# Reviewing a minibinder against a DZANK-type domain

A loop phenylalanine stands out at this binding site, in the company of other aromatic rings, several glutamates and a short stretch of helix. It belongs to a DZANK-type domain-containing protein from Eubacteriales, the target of an 86-residue helical minibinder. Every binding effect described here, like every structure, is computed rather than measured.

Target sequence: MKCPNCGFEKHIEHAEFCQECGTFMINFCSNPVCNMNNGEELPLSNDMKFCPDCGQPSTFKANGFFDKK

Starting binder: SELRRRYVERMMRRLEEMMERNPEVRRQFEEMERRFREAMERTIRERGISSPEGIREVMREYAGRFMRRMVAWVQTLQMQEARANN

Backbone model:
Amino acid sequence: MKCPNCGFEKHIEHAEFCQECGTFMINFCSNPVCNMNNGEELPLSNDMKFCPDCGQPSTFKANGFFDKK
Amino acid sequence: SELRRRYVERMMRRLEEMMERNPEVRRQFEEMERRFREAMERTIRERGISSPEGIREVMREYAGRFMRRMVAWVQTLQMQEARANN
Repeated sequence: MKCPNCGFEKHIEHAEFCQECGTFMINFCSNPVCNMNNGEELPLSNDMKFCPDCGQPSTFKANGFFDKK
Repeated sequence: SELRRRYVERMMRRLEEMMERNPEVRRQFEEMERRFREAMERTIRERGISSPEGIREVMREYAGRFMRRMVAWVQTLQMQEARANN
């Protein structure tokens, strides 16, 4: 898993936090009232910029992890 | 696990501070908490769980789901605040 913030790649499988920068590495729909956040554990894949259910940004998109540097 | 718990505690404390400053953040937190609680209760009912041990296990799982979702949300709020200040 590549950290979406700092790019470190050598995490253990299913790591939730980046060991190098501390970033939380699970992507969700950023909309708190979306059905994707209705108590089900429904993370989005790490490359998803927008929620497939409600169309709002993913948390990774909202964090700026997809912004060009 | 202890490092993870300390990080989560720090993030939840930051969320509490944000809720004190922003009623909308508090309202969204309370709505999400309610949704996670209702899903937990539905799961217990639908699976027919009646033993105390089984109920505690489901409660622990949903508490974990809620905490992960909250950490992601707090991180987003912090990143947006940082960008607004630049």

That phenylalanine, target F24, lies against binder helix 3. Helix 1 meets target E16 and F17, while helix 2 follows the target loop from P32 to G39.

## 1. R4H + F29K

If R4H + F29K is introduced, binding is predicted to improve. In helix 1, H4 trades the arginine's salt bridge with target E16 for a hydrogen bond and packing, and still touches target F17. Position 29 in helix 2 has no lasting target contact either way, and binder Q28 and M32 lose target P32. Neither mutation is tested alone, and both enter the current lead.

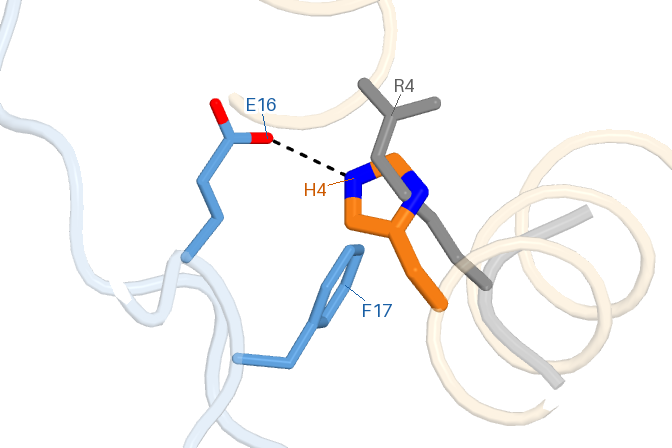
R4H beside target E16 and F17, with the old side chain gray, the new one orange and target residues blue. Each close-up shows one of several predicted models, with close polar atoms joined by dashes; the text follows the consensus of the predictions, so the two can differ.

## 2. Y7Q + R83K

Put simply, Y7Q + R83K is expected to make the binder stick more tightly. Q7 in helix 1 keeps target F17 but gives up G22. Near the end of helix 3, K83 replaces a hydrogen bond to the target's A62 backbone with a salt bridge to D67. That charge pair may help, though its share is unknown. Both mutations carry forward.

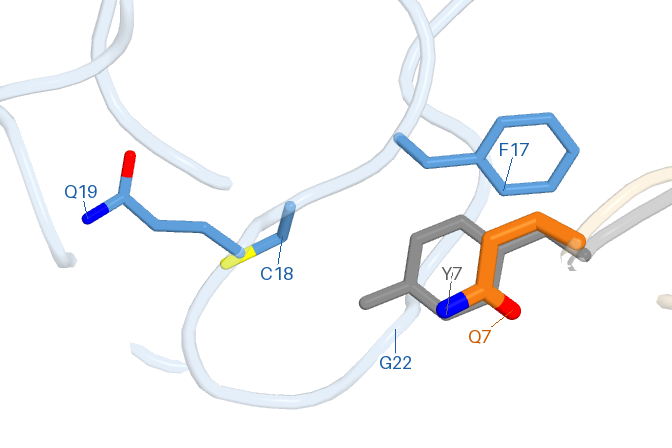
Y7Q with target F17, C18, Q19 and G22.

## 3. V8F + Q75E

V8F + Q75E is predicted to be highly detrimental to binding relative to the current lead. F8 in helix 1 still rests on target F17, and E75 in helix 3 keeps the packing and backbone hydrogen bond with target F24. Nearby, binder T76 loses its bond to target N63. Added bulk or a charge beside an aromatic ring could be responsible. The pair is dropped.

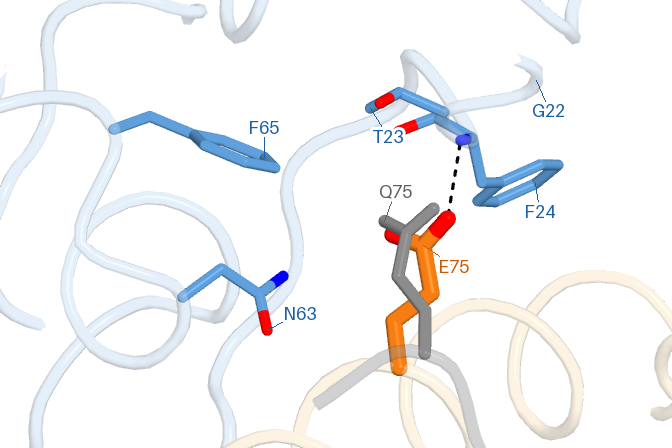
Q75E with target T23, F24, N63 and F65.

## 4. V71K + Q75S

Modelling places V71K + Q75S far below the current lead. K71 in helix 3 stays against target F17 and F24 and adds a salt bridge to E16. The shorter S75 leaves target F24 and bonds to N63, which binder T76 releases. The new contacts apparently cannot offset these losses, or the cost of a charge between two rings.

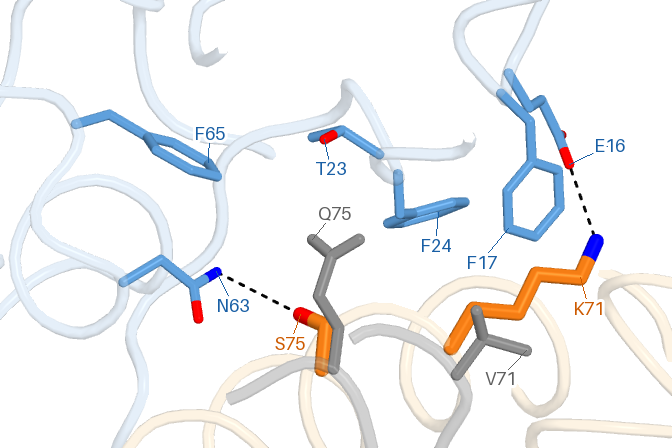
V71K + Q75S with target E16, F17, F24 and N63.

## 5. Q28L + T43R

The Q28L + T43R variant is expected to bind more strongly than the current lead. Neither helix 2 position has a steady target contact beforehand. Now L28 lies against target P32, a suitably nonpolar partner, and R43 forms a salt bridge with target E40. Either could supply the gain, and both join the current lead.

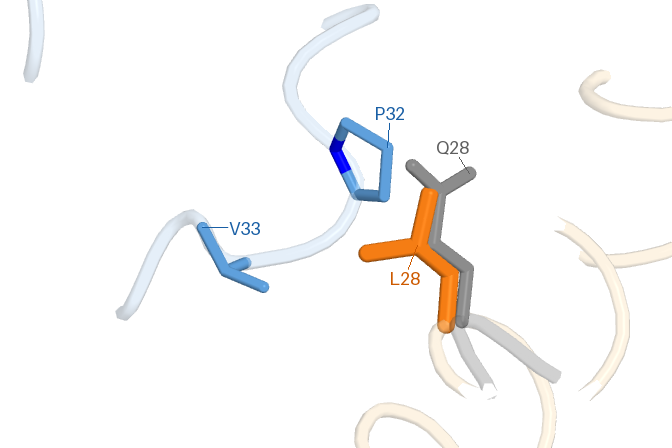
Q28L near target P32 and V33, with the old binder laid onto the new pose.

## 6. M32I + Q80F

If M32I + Q80F is introduced, predicted binding weakens sharply. I32 in helix 2 touches target P32 as methionine does in the current lead, while F80 in helix 3 loses only a glancing contact with target A62. These small changes do not explain so large a drop.

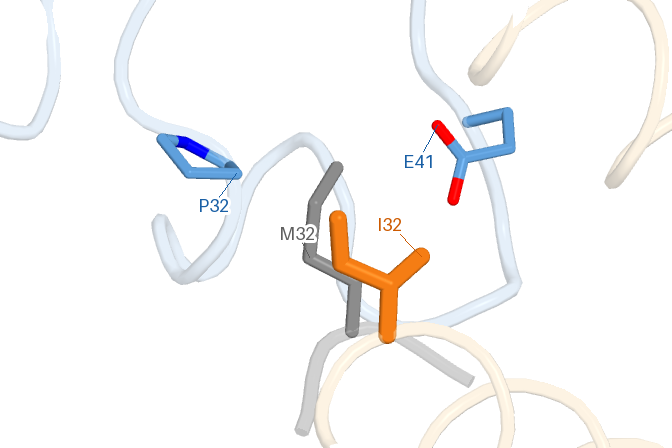
M32I with target P32 and E41.

## 7. E31Q + R68K

Put simply, E31Q + R68K leaves the modelled binder sticking about as before. Q31 in helix 2 still contacts target V33. K68 in helix 3 keeps the salt bridge to target E16 and the packing against F24 and F28, losing I26. Lysine seems to cover most of arginine's role, but the current lead is retained.

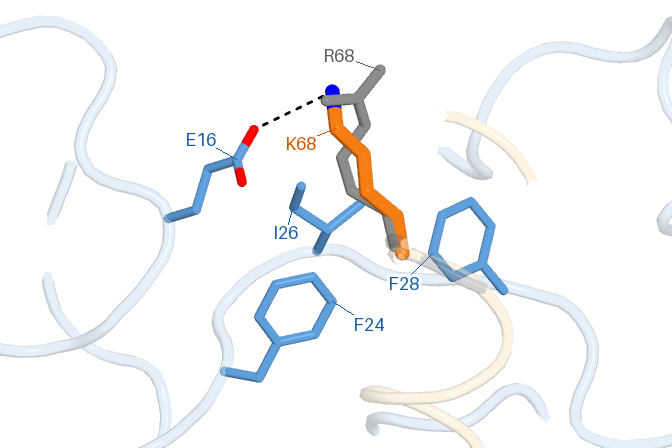
R68K with target E16, F24, I26 and F28.

## 8. R10T + R65I

R10T + R65I is computed to be very harmful to binding. T10 in helix 1 gives up only a faint contact with target G22. In helix 3, I65 cannot reproduce the arginine's salt bridge to target E40 and merely grazes E40 and E41. Losing a positive charge beside two glutamates is the likelier cause.

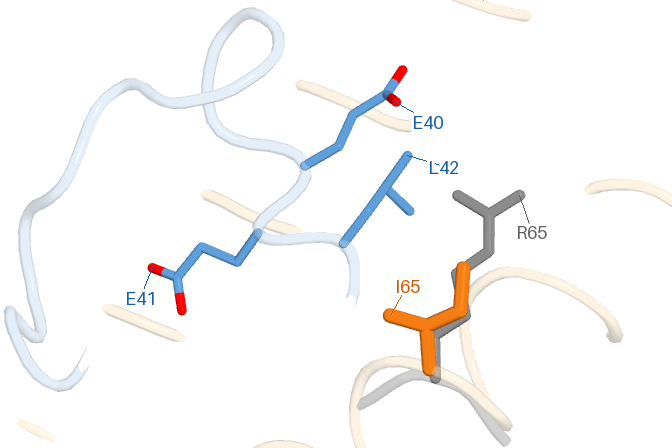
R65I with target E40, E41 and L42.

## 9. Q7F + Q75H

The prediction for Q7F + Q75H falls far below the current lead. F7 keeps the contact with target F17, but H75 loses the hydrogen bond to the target's F24 backbone and only brushes its surroundings. A rigid ring may fit here less well than a flexible amide.

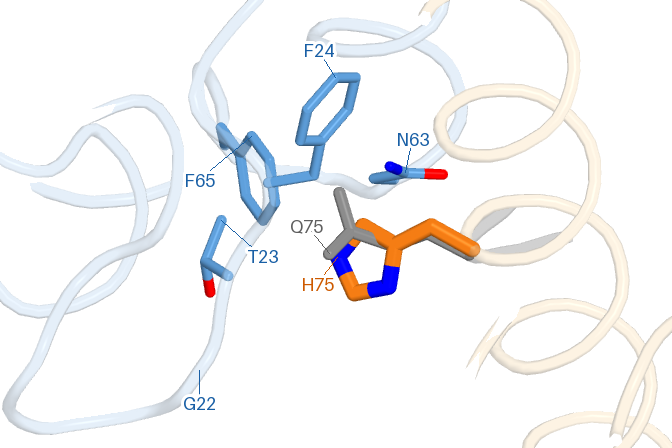
Q75H with target T23, F24, N63 and F65.

## 10. H4N + R65H

The H4N + R65H variant is expected to bind more weakly than the current lead. N4 loses the hydrogen bond to target E16 and scarcely reaches E16 or F17. H65, shorter than arginine and mostly uncharged, loses the salt bridge to target E40. Either loss could account for the decline.

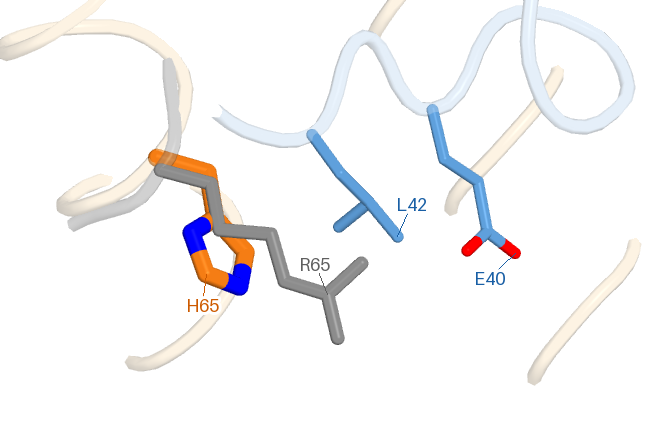
R65H with target E40 and L42.

## 11. R42S + T76H

If R42S + T76H is introduced, binding is predicted to weaken. Position 42 in helix 2 has no stable target contact before or after, and H76 in helix 3 preserves threonine's hydrogen bond to target N63. The contacts leave this result unexplained.

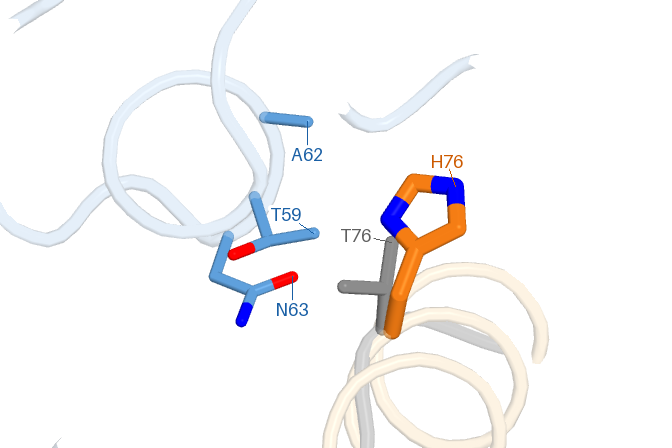
T76H with target T59, A62 and N63.

## 12. R65N + A72Y

Put simply, R65N + A72Y is predicted to make the binder stick far less tightly. In the current lead, R65 pairs with target E40, and A72 in helix 3 sits against target F24 and F28. The variant cannot be placed reliably, so its contacts are unknown. Crowding by tyrosine and the missing charge are both plausible causes.

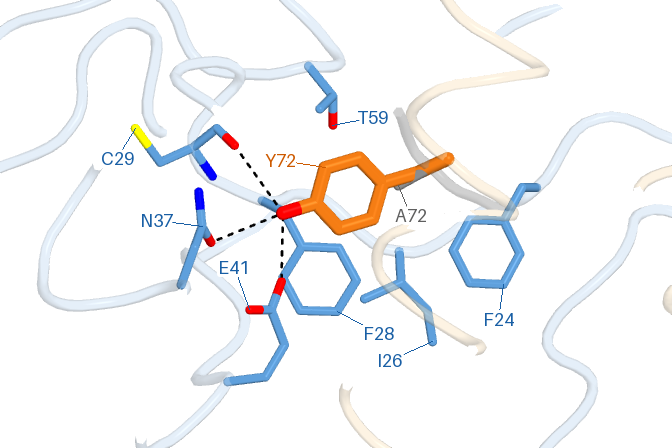
A72Y with target F24, I26, F28 and T59.

## 13. E31D + M32K

Relative to the current lead, E31D + M32K is expected to be detrimental to binding. The shorter D31 no longer holds target V33, and the charged K32 leaves target P32. Binder R35 also loses its packing and backbone hydrogen bond with target V33, suggesting that helix 2 loosens from this nonpolar patch.

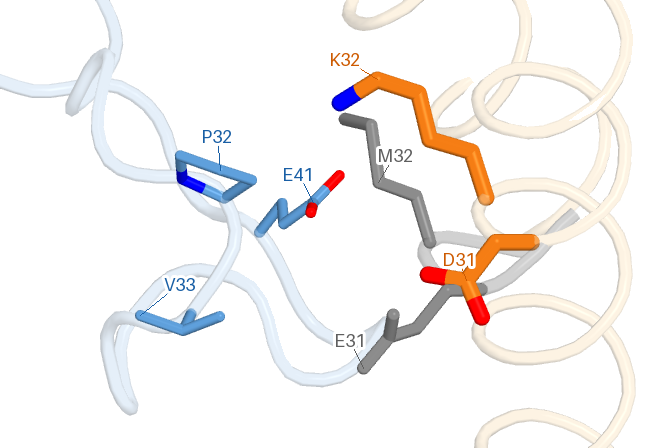
E31D + M32K with target P32, V33 and E41.

## 14. R69M + A72E

Modelling puts R69M + A72E far below the current lead, with no trustworthy arrangement of the complex. In the current lead, R69 of helix 3 lies on target F28 and hydrogen-bonds to the C29 backbone. Methionine's side chain cannot donate that bond, and glutamate at binder position 72 would bring bulk and charge against target F24 and F28. Either may disrupt the fit.

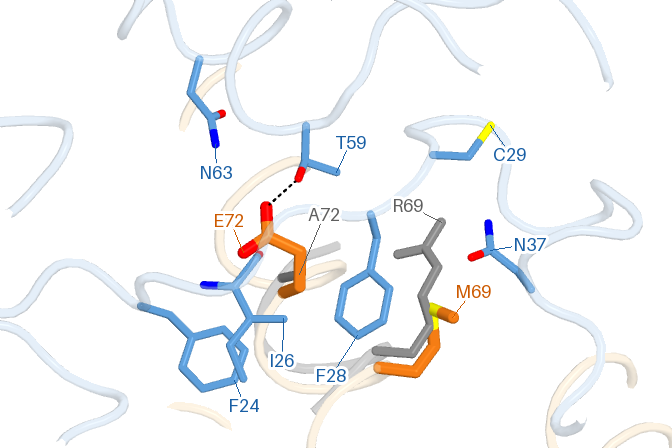
R69M + A72E with target F24, F28, C29 and N37.

## 15. A39K + T76H

The A39K + T76H variant is predicted to bind more weakly than the current lead. K39 in helix 2 keeps target G39 and gains a hydrogen bond to the N38 backbone, but loses alanine's contact with E40. H76 retains the bond to target N63 and adds packing on S30. T76H also appears in design 11, which casts suspicion on it without isolating it.

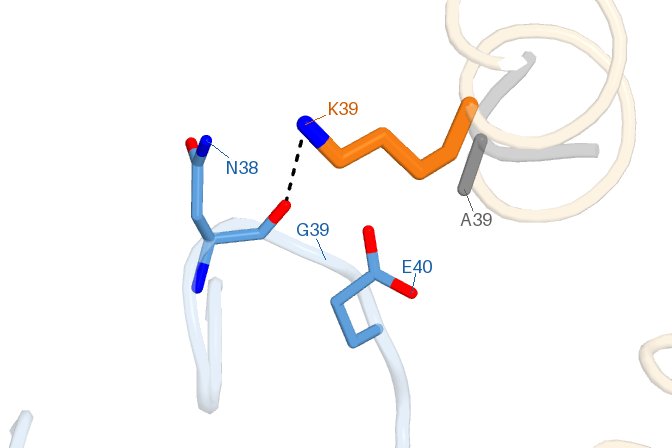
A39K with target N38, G39 and E40.

## 16. H4Q + Q75H

If H4Q + Q75H is introduced, computed binding weakens greatly. Q4 lies against target A15, E16 and F17, with its hydrogen bond now going to the E16 backbone. This time H75 keeps the packing and backbone bond with target F24. As in design 3, preserving that bond is not enough, and the contacts offer no clear cause.

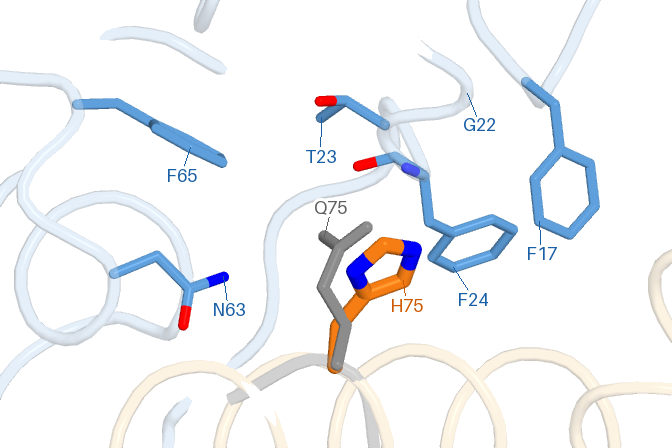
Q75H with target F17, T23, F24 and N63.

## 17. R69L + A72Q

R69L + A72Q is predicted to be strongly detrimental to binding. L69 touches target F28 and N37 but loses the bond to the C29 backbone. Q72 keeps target F24 and F28, reaches T59, and hydrogen-bonds to N63 and the F24 and I26 backbones. These additions apparently fail to repay the lost arginine or the cost of fitting a larger side chain.

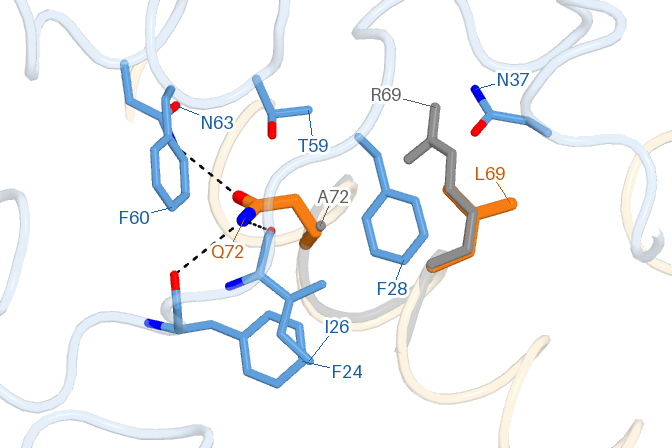
R69L + A72Q with target F24, I26, F28, N37 and N63.

## 18. F36G + A72M

Put simply, F36G + A72M is expected to loosen the binder's hold. Position 36 only skims target G39 before and after, while M72 adds target T59 and F60 to alanine's contacts. Methionine may crowd the site, or glycine may destabilize helix 2.

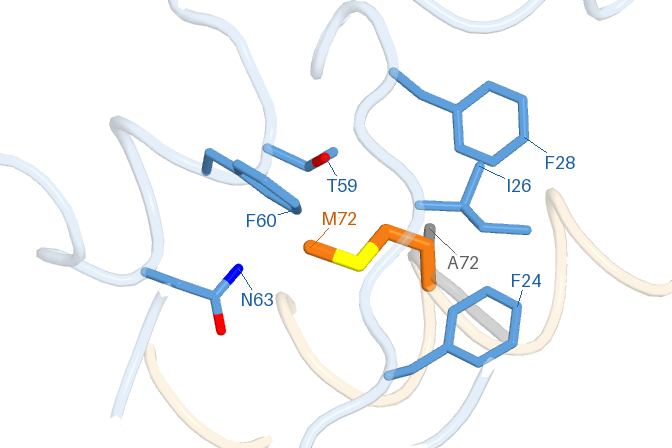
A72M with target F24, F28, T59 and F60.

## 19. Y62E + Q80D

The calculation places Y62E + Q80D below the current lead. In helix 3, E62 loses tyrosine's hydrogen bond and most of its packing with target E40, and D80 loses a marginal contact with target A62. Repulsion between binder E62 and target E40 may add to the cost.

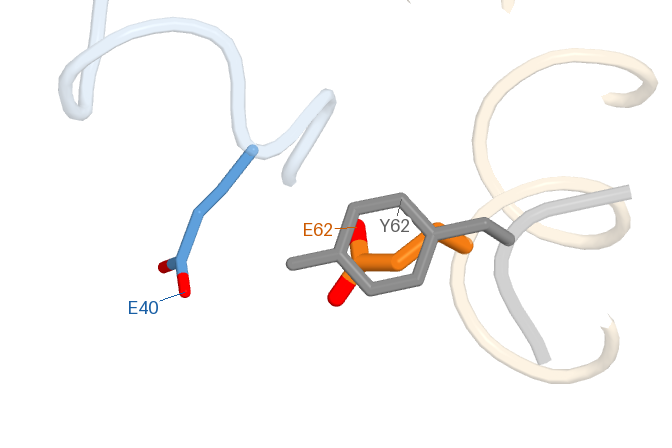
Y62E with target E40.

## The resulting binder

Design 5 is the best overall, carrying R4H + Y7Q + Q28L + F29K + T43R + R83K. Its predicted binding is far better than the starting binder's, and its interface is modelled with confidence. The salt bridge from K83 to target D67 seen in design 2 is not among its steady contacts.

Final binder: SELHRRQVERMMRRLEEMMERNPEVRRLKEEMERRFREAMERRIRERGISSPEGIREVMREYAGRFMRRMVAWVQTLQMQEAKANN

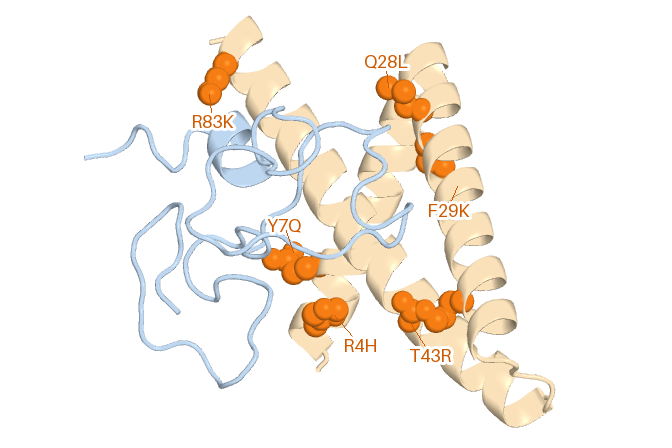
The whole final complex, with the target pale blue, the binder pale orange and side chains that differ from the start as orange spheres.

## What this target wants

The predictions favor a helix laid closely over target F24 and F28, with a nonpolar V71, a small A72 and a neutral Q75 bonding to the target's F24 backbone. Every design that replaces A72 or Q75 fares worse, even when contacts are added. Since mutations always come in pairs, each preference for a single position remains an inference.

Around that core, the predictions favor positive charges and hydrogen-bond donors. Binder H4 and R68 engage target E16, with lysine apparently tolerated at 68. Binder R43, Y62 and R65 meet target E40, binder R69 reaches the target's C29 backbone, and binder T76 bonds to target N63. Packing completes the interface, with binder L28 and M32 on target P32, binder Q7 and V8 on target F17, and binder M79 on target F65.

The same predictions argue against bulk at binder position 72, new charges at 32, 71 or 75, histidine at 75 or 76, an acid at 62, and giving up the arginines at 65 and 69.